The surface this binder covered on RadC, a DNA repair protein from Bacillota, ran from one face of a helix across neighboring loops and strands, mixing hydrophobic side chains with charged ones.

The target sequence, possibly a single domain of the protein, was: MQNIDIVKVVMVREESLKTERFAIRSSRDADFVARRYLEGADREHFIVMMLDTKRVVNAIHTASIGSLDATIVHPREVYKAAILANASAIICAHNHPSGDHRPSEEDRQVTKRLVEAGLILGIDMLDHLVIGESDYTSLRSEGYM

The starting design, a 63-residue minibinder that met it with two helices, was: DPETGVPTVDEMARVKAMARKTVAYEHGDPPNFEELVTREYRRKMKIFKPALKRMARARRAAR

Predicted structure:
């Protein structure tokens, strides 16, 4: 005799970031939203901003806290939230507690995997931002995506 | 085309839609929007070529 669980999959609103509604029109807009969400973070966070068809950010999810490597930042963890949120596209971001906004080789490799996964899933990954103390780097602008 | 490894019409349309979203993200709605989309589409097709070939092989193997 075995039990086969019958499950439901739901997304639960934890809290809300209050802001005026606007479409993301550049990496600068994405940096603004990501930086607001990451305010006060004391270690690396990898976040996923989920956009609707009008490029409005409707949800943000922290996919990983701590050191970022391929085994921790996996496409399944990033896109799970995007699928449940019915995202049209995503923008990913992470911070460096050092304040340095230069992407590492690992950041570039994770990005390539996430872009390929997005192609398969039909959820476009538009950019990946590395958030520093006062500036940021867009891996899209640097030609890595 | 799963037989040749060439992208399907649906795959090409998806990459075109991705290109439109990318151009909108980077440039908004400039007067040369469609020209930028065409450039971005070609760039993405080059980048995605290895992944599209893997997908075509997987479709053939499933026959």
């Amino acid at each position: 005799m075995q039990n086969i669980d019958i499950v439901k999959v739901v997304m639960v609103r934890e809290e809300s970031l209050k802001t005026e509604r606007f479409a993301i029109r550049s990496s600068r807009d994405a940096d603004f939203v990501a930086r607001r969400y990451l305010e006060g973070a004391d270690r690396e966070h990898f976040i996923v901003m989920m956009l609707d068809t009008k490029r409005v950010v409707n949800a943000i999810h922290t996919a990983s806290i701590g050191s970022l490597d391929a085994t921790i930042v996996h496409p399944r963890e990033v896109y799970k939230a995007a699928i449940l949120a019915n995202a049209s596209a995503i923008i990913c971001a992470h911070n460096h507690p050092s304040g340095d906004h230069r992407p590492s080789e690992e950041d570039r490799q994770v990005t390539k995997r996430l872009v390929e996964a997005g192609l398969i899933l039909g959820i476009d990954m538009l950019d990946h931002l590395v958030i520093g103390e006062s500036d940021y780097t867009s891996l899209r602008s640097e030609g890595y995506m | 085309d799963p037989e040749t490894g060439v992208p399907t019409v649906d795959e090409m349309a998806r990459v075109k839609a991705m290109a439109r979203k990318t151009v909108a993200y980077e440039h908004g709605d400039p007067p040369n929007f469609e020209e930028l989309v065409t450039r971005e589409y070609r760039r993405k097709m080059k980048i995605f070529k290895p992944a599209l070939k893997r997908m075509a092989r997987a479709r053939r193997a499933a026959r």

All structures and binding effects here came from computation, not measurement. Each round made swaps in the baseline, the best binder up to that point.

The first round tried Thr22Ser in the binder's first helix, where threonine rested against target Arg140. It seemed that the swap left predicted affinity about where it was. Serine only grazed Arg140, suggesting that the missing methyl group mattered little. Threonine stayed.

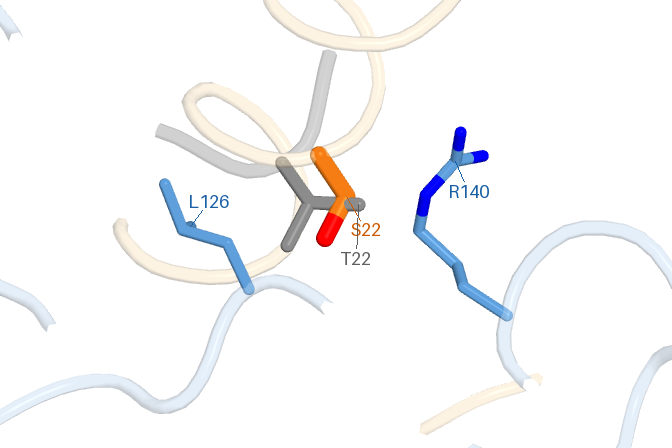
Thr22Ser beside target Leu126 and Arg140, with the old side chain gray, the new one orange and target residues blue. These views use one predicted model apiece and draw its polar contacts as dashes; a bond that most other predictions lack is treated as absent in the text.

Next came Glu26Tyr with Ala51Arg. The glutamate had formed a salt bridge with target Arg140, while the alanine, on the second helix, lay against target Glu116. The computed verdict was neutral, and neither was kept. Tyr26 hydrogen-bonded to the target's Asp127 and Leu126 backbone, and Arg51 merely brushed Glu116. The new bonds may have been offset by lost salt bridges at binder positions 26 and 21.

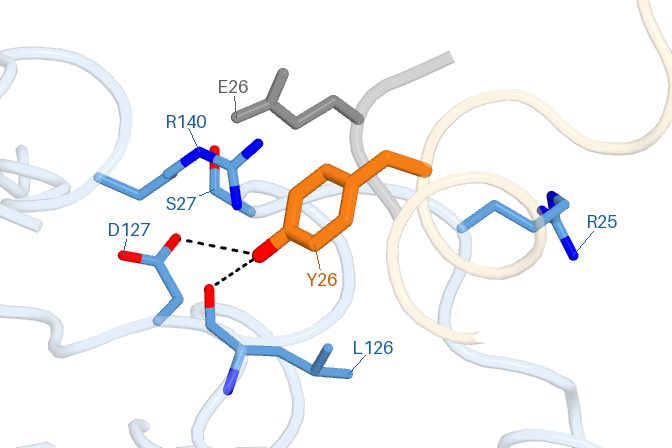
Glu26Tyr among target Arg25, Ser27, Leu126, Asp127 and Arg140.

Round three made Arg43Tyr in the second helix, where arginine hydrogen-bonded to the backbone of target Met145 but sat near the like charge of target Arg140. On this prediction, binding became far stronger, and the variant became the baseline. Tyrosine packed against Met145, and binder Met18, Lys44 and Ile47 picked up contacts with target Gly122, Leu119 and Glu116, respectively. That closer fit plausibly explained the gain.

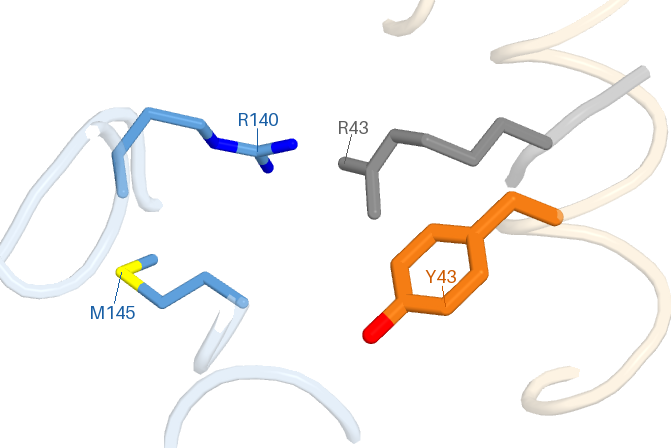
Arg43Tyr with target Arg140 and Met145.

Round four paired Asp1Ser, at a terminus with no steady target contact, with Tyr25Phe in the first helix. The tyrosine nestled among target Ile24, Ser26, Ile91 and Leu126 and hydrogen-bonded to Asp127 and the Ser27 backbone. Introducing the pair decreased predicted affinity, so both were dropped. Ser1 stayed free, while Phe25 touched target Ile24, Arg55 and Leu126 without either hydrogen bond. The missing hydroxyl was the likely cause, though it was not tested alone.

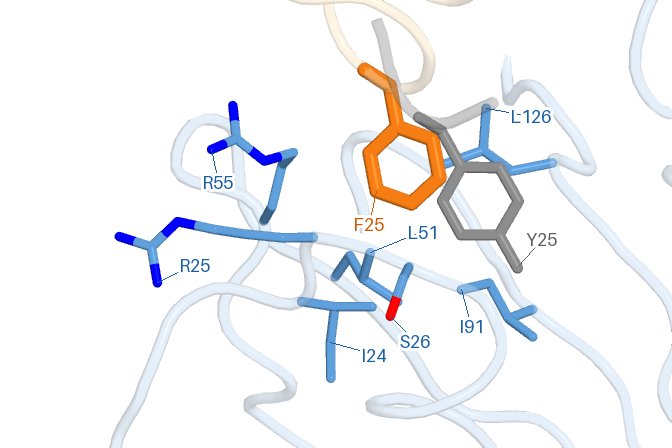
Tyr25Phe amid target residues including Ile24, Arg55, Ile91 and Leu126.

Ala24Glu and Tyr25Val followed, replacing that same tyrosine and an alanine whose backbone hydrogen-bonded to target Arg55. Together they appeared to leave modelled affinity far lower, and the baseline stood. The variant could not be placed reliably, so its contacts were unknown. A short, branched valine would presumably struggle to reach the tyrosine's partners.

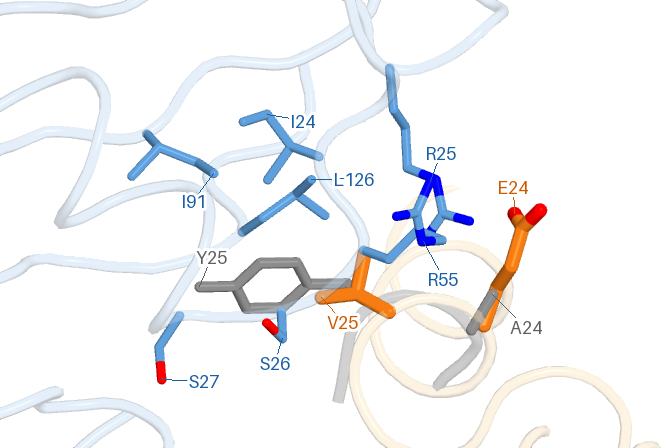
Tyr25Val and Ala24Glu laid onto the baseline pose, near target Ser27, Arg55, Ile91 and Leu126.

Round six combined Tyr43Lys and Pro50Lys in the second helix. The tyrosine had leaned on target Met145, and the proline had no steady partner. The predicted verdict was favorable, and both entered the baseline. Lys43 both packed against Met145 and hydrogen-bonded to its backbone, despite the nearby charge of target Arg140. Lys50 made no lasting contact, but removing a proline may have steadied the helix, so the credit could not be assigned.

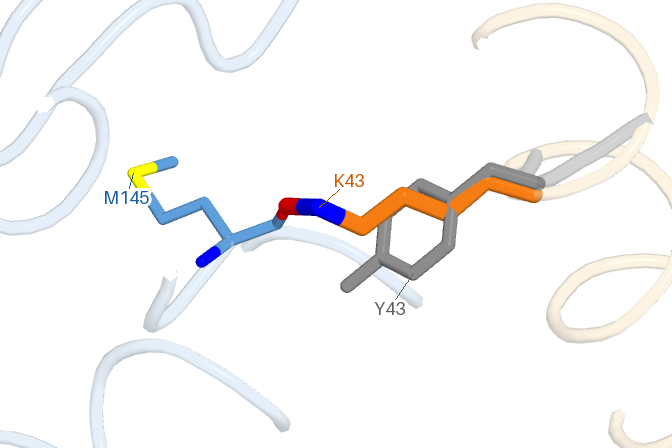
Tyr43Lys next to target Met145.

Round seven tried Tyr25Lys alone. The tyrosine still held its hydrogen bonds and now also touched target Arg140. By this prediction, the swap made binding far weaker, and it was discarded. No dependable bound arrangement emerged. A flexible, charged chain probably could not replace a ring that packed against hydrophobic residues while positioning a hydroxyl.

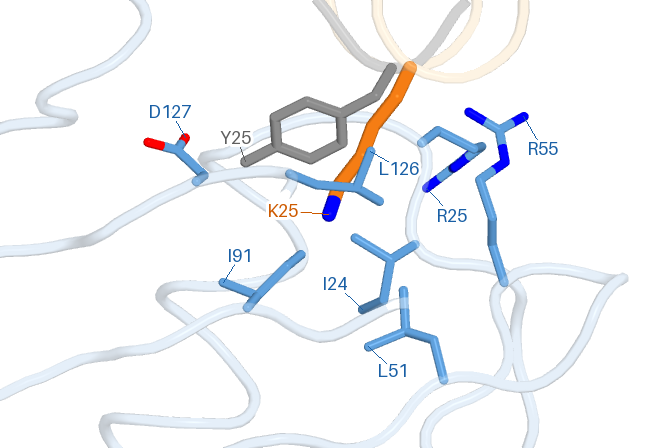
Tyr25Lys laid onto the baseline pose, near target Ile24, Ile91, Leu126 and Asp127.

Then came Glu26Asp and Lys43Met, at positions touching target Arg140 and Met145, respectively. Introducing them lowered computed affinity, and neither was retained. Asp26 formed a salt bridge with Arg140, but binder Thr22 and Tyr25 lost touch with that arginine, and Met43 found no steady partner. Those losses may have outweighed the bridge.

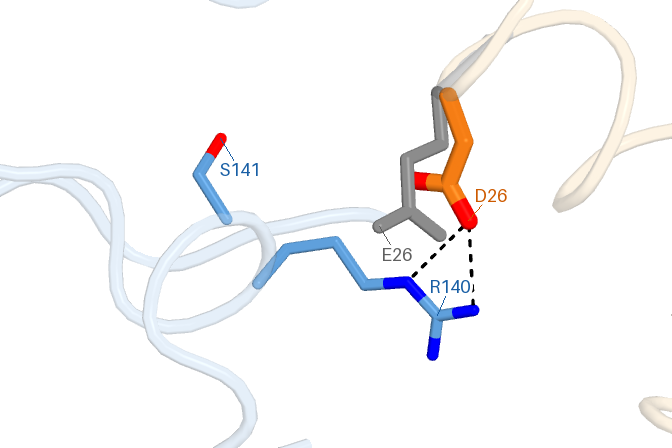
Glu26Asp with target Arg140 and Ser141.

Round nine made Ala24Trp, where alanine only skimmed target Arg25 and Arg55. Predicted affinity seemed to stay much as it was, so alanine remained. Tryptophan lay against both arginines, but the added contact brought no evident benefit.

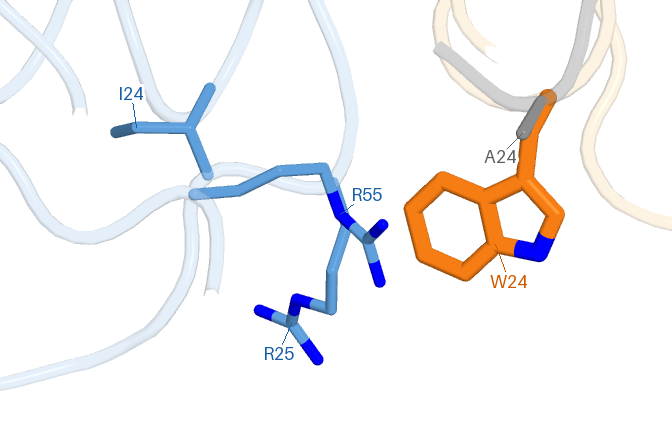
Ala24Trp beside target Ile24, Arg25 and Arg55.

Ile47Phe altered a second-helix residue seated against target Glu116 and Leu119. Here the modelled verdict was unfavorable, and isoleucine stayed. The ring kept those partners and also reached target Lys112, Val115 and Met145, while binder Lys43 lost its packing against Met145. The extra bulk may have crowded a useful neighbor.

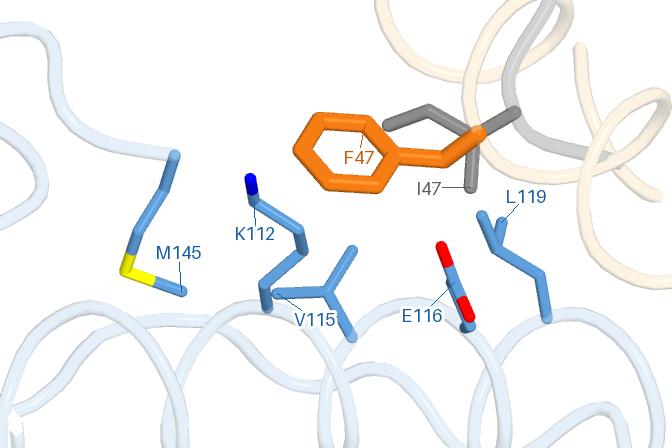
Ile47Phe among target Lys112, Val115, Glu116, Leu119 and Met145.

Round eleven tried Lys21Arg in the first helix, where lysine hydrogen-bonded to target Ser88 and touched Asp124. On this prediction, the swap strengthened binding, and it joined the baseline. Arginine gave up the Ser88 bond but made a salt bridge with Asp124, its broad guanidinium group probably suiting that carboxylate better.

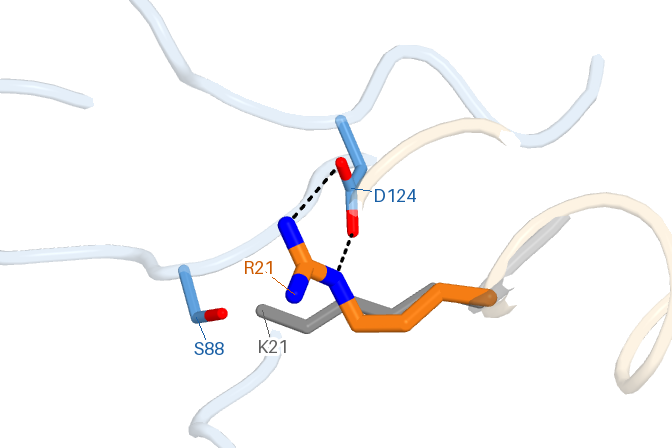
Lys21Arg with target Ser88 and Asp124.

Round twelve coupled Tyr25Lys with Lys44Arg. The tyrosine was bonded to target Ser27 and Asp127, and Lys44 lay on target Leu119, close to Arg140. Putting both into the binder sharply decreased predicted affinity, and the baseline held. There was no trustworthy pose to inspect. Tyr25Lys had done similar damage alone, so little could be learned about Lys44Arg.

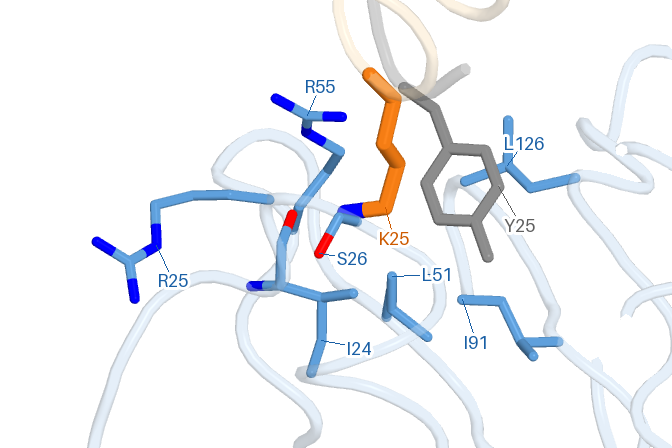
Tyr25Lys laid onto the baseline pose, near target Ile24, Ser26, Ile91 and Leu126.

Lys43Arg and Phe48Leu came next. The lysine engaged target Met145, and the phenylalanine covered target Leu119 and Ile120. The pair appeared to leave computed affinity lower and was set aside. Leu48 kept both partners, though binder Ala51 lost Ile120, and Arg43 kept the backbone hydrogen bond without packing against Met145. Looser packing from either swap could have been responsible.

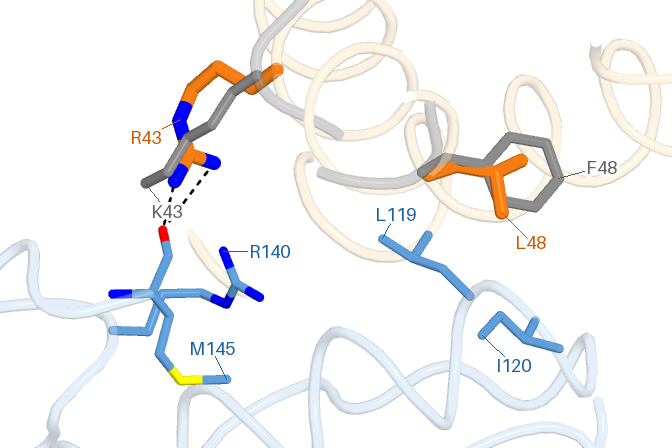
Phe48Leu and Lys43Arg with target Leu119, Ile120, Arg140 and Met145.

Round fourteen made Met18Asn, where the first-helix methionine stretched across target Leu119, Gly122 and Asp124. The predicted verdict went against it, and methionine stayed. Asparagine reached only Asp124, and binder Arg14 lost its hydrogen bond to the target's Ile120 backbone, although binder Arg21 gained bonds to Ser88. A short polar side chain apparently covered this partly hydrophobic patch poorly.

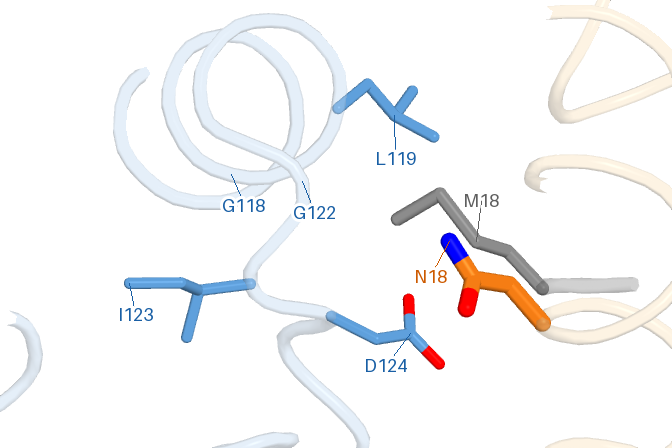
Met18Asn beside target Gly118, Leu119, Gly122, Ile123 and Asp124.

Arg54Ile replaced a second-helix arginine that formed a salt bridge with target Glu116. As modelled, the swap weakened binding, and it was not kept. Isoleucine made no steady contact, and binder Ala51 also came away from Glu116, suggesting that the charge pair had held this stretch of helix in place.

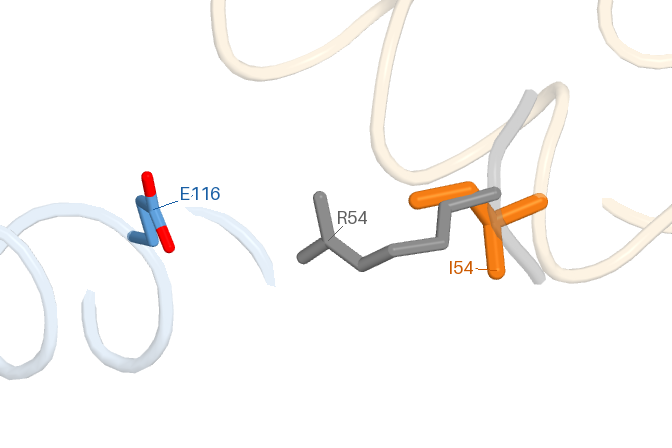
Arg54Ile next to target Glu116.

Round sixteen combined Arg21Glu and Tyr25Gln, at the residues bonded to target Asp124 and Asp127, respectively. Introducing them greatly decreased expected affinity, and neither was adopted. The variant had no reliable placement. Glutamate might have repelled Asp124, and glutamine lacked the ring, but their effects could not be separated.

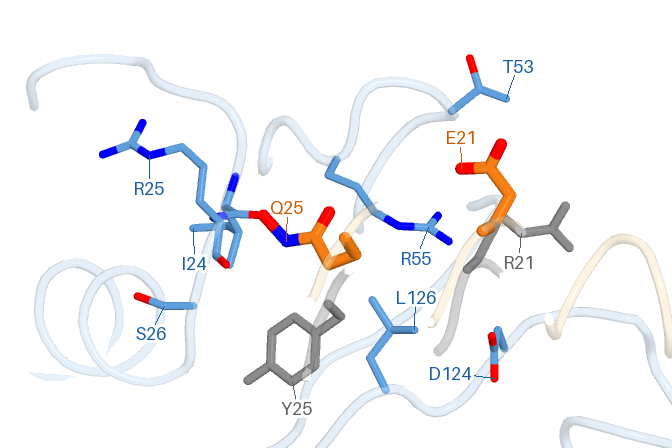
Tyr25Gln and Arg21Glu laid onto the baseline pose, near target Ile24, Arg55, Asp124 and Leu126.

The best design overall was the baseline from round eleven, carrying Lys21Arg, Arg43Lys and Pro50Lys. It had a confidently modelled interface and was predicted to bind far better than the start.

Its sequence was: DPETGVPTVDEMARVKAMARRTVAYEHGDPPNFEELVTREYRKKMKIFKKALKRMARARRAAR

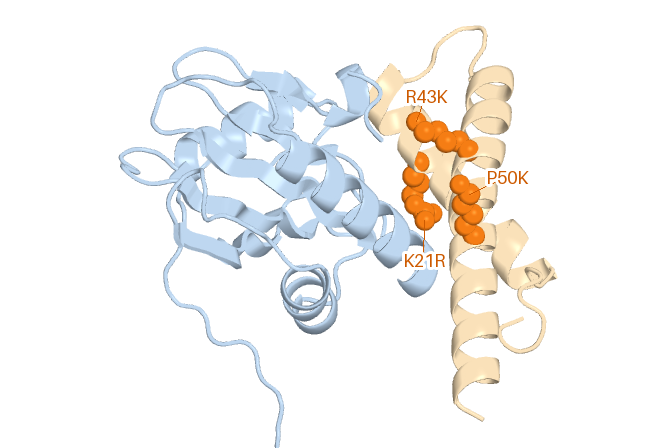
The whole final complex, with the target pale blue, the binder pale orange and side chains that differ from the start as orange spheres.

Above all, the predictions favored tyrosine at binder position 25, with its ring against target Ile91 and Leu126 and hydrogen bonds to Asp127 and the Ser27 backbone. Every variant lacking it fared worse, and far worse without an aromatic ring. They also favored arginines at 21 and 54, facing target Asp124 and Glu116, and hydrophobic cover for target Leu119 from binder Met18, Ile47 and Phe48. At 43, the preferred designs packed a side chain against target Met145, the best using lysine alongside a lysine in place of proline at 50. The changes to avoid were a short polar residue at 18, a bulky ring at 47 and loss of the salt bridge at 54. Added contact alone, as with tryptophan at 24, did not ensure stronger predicted binding.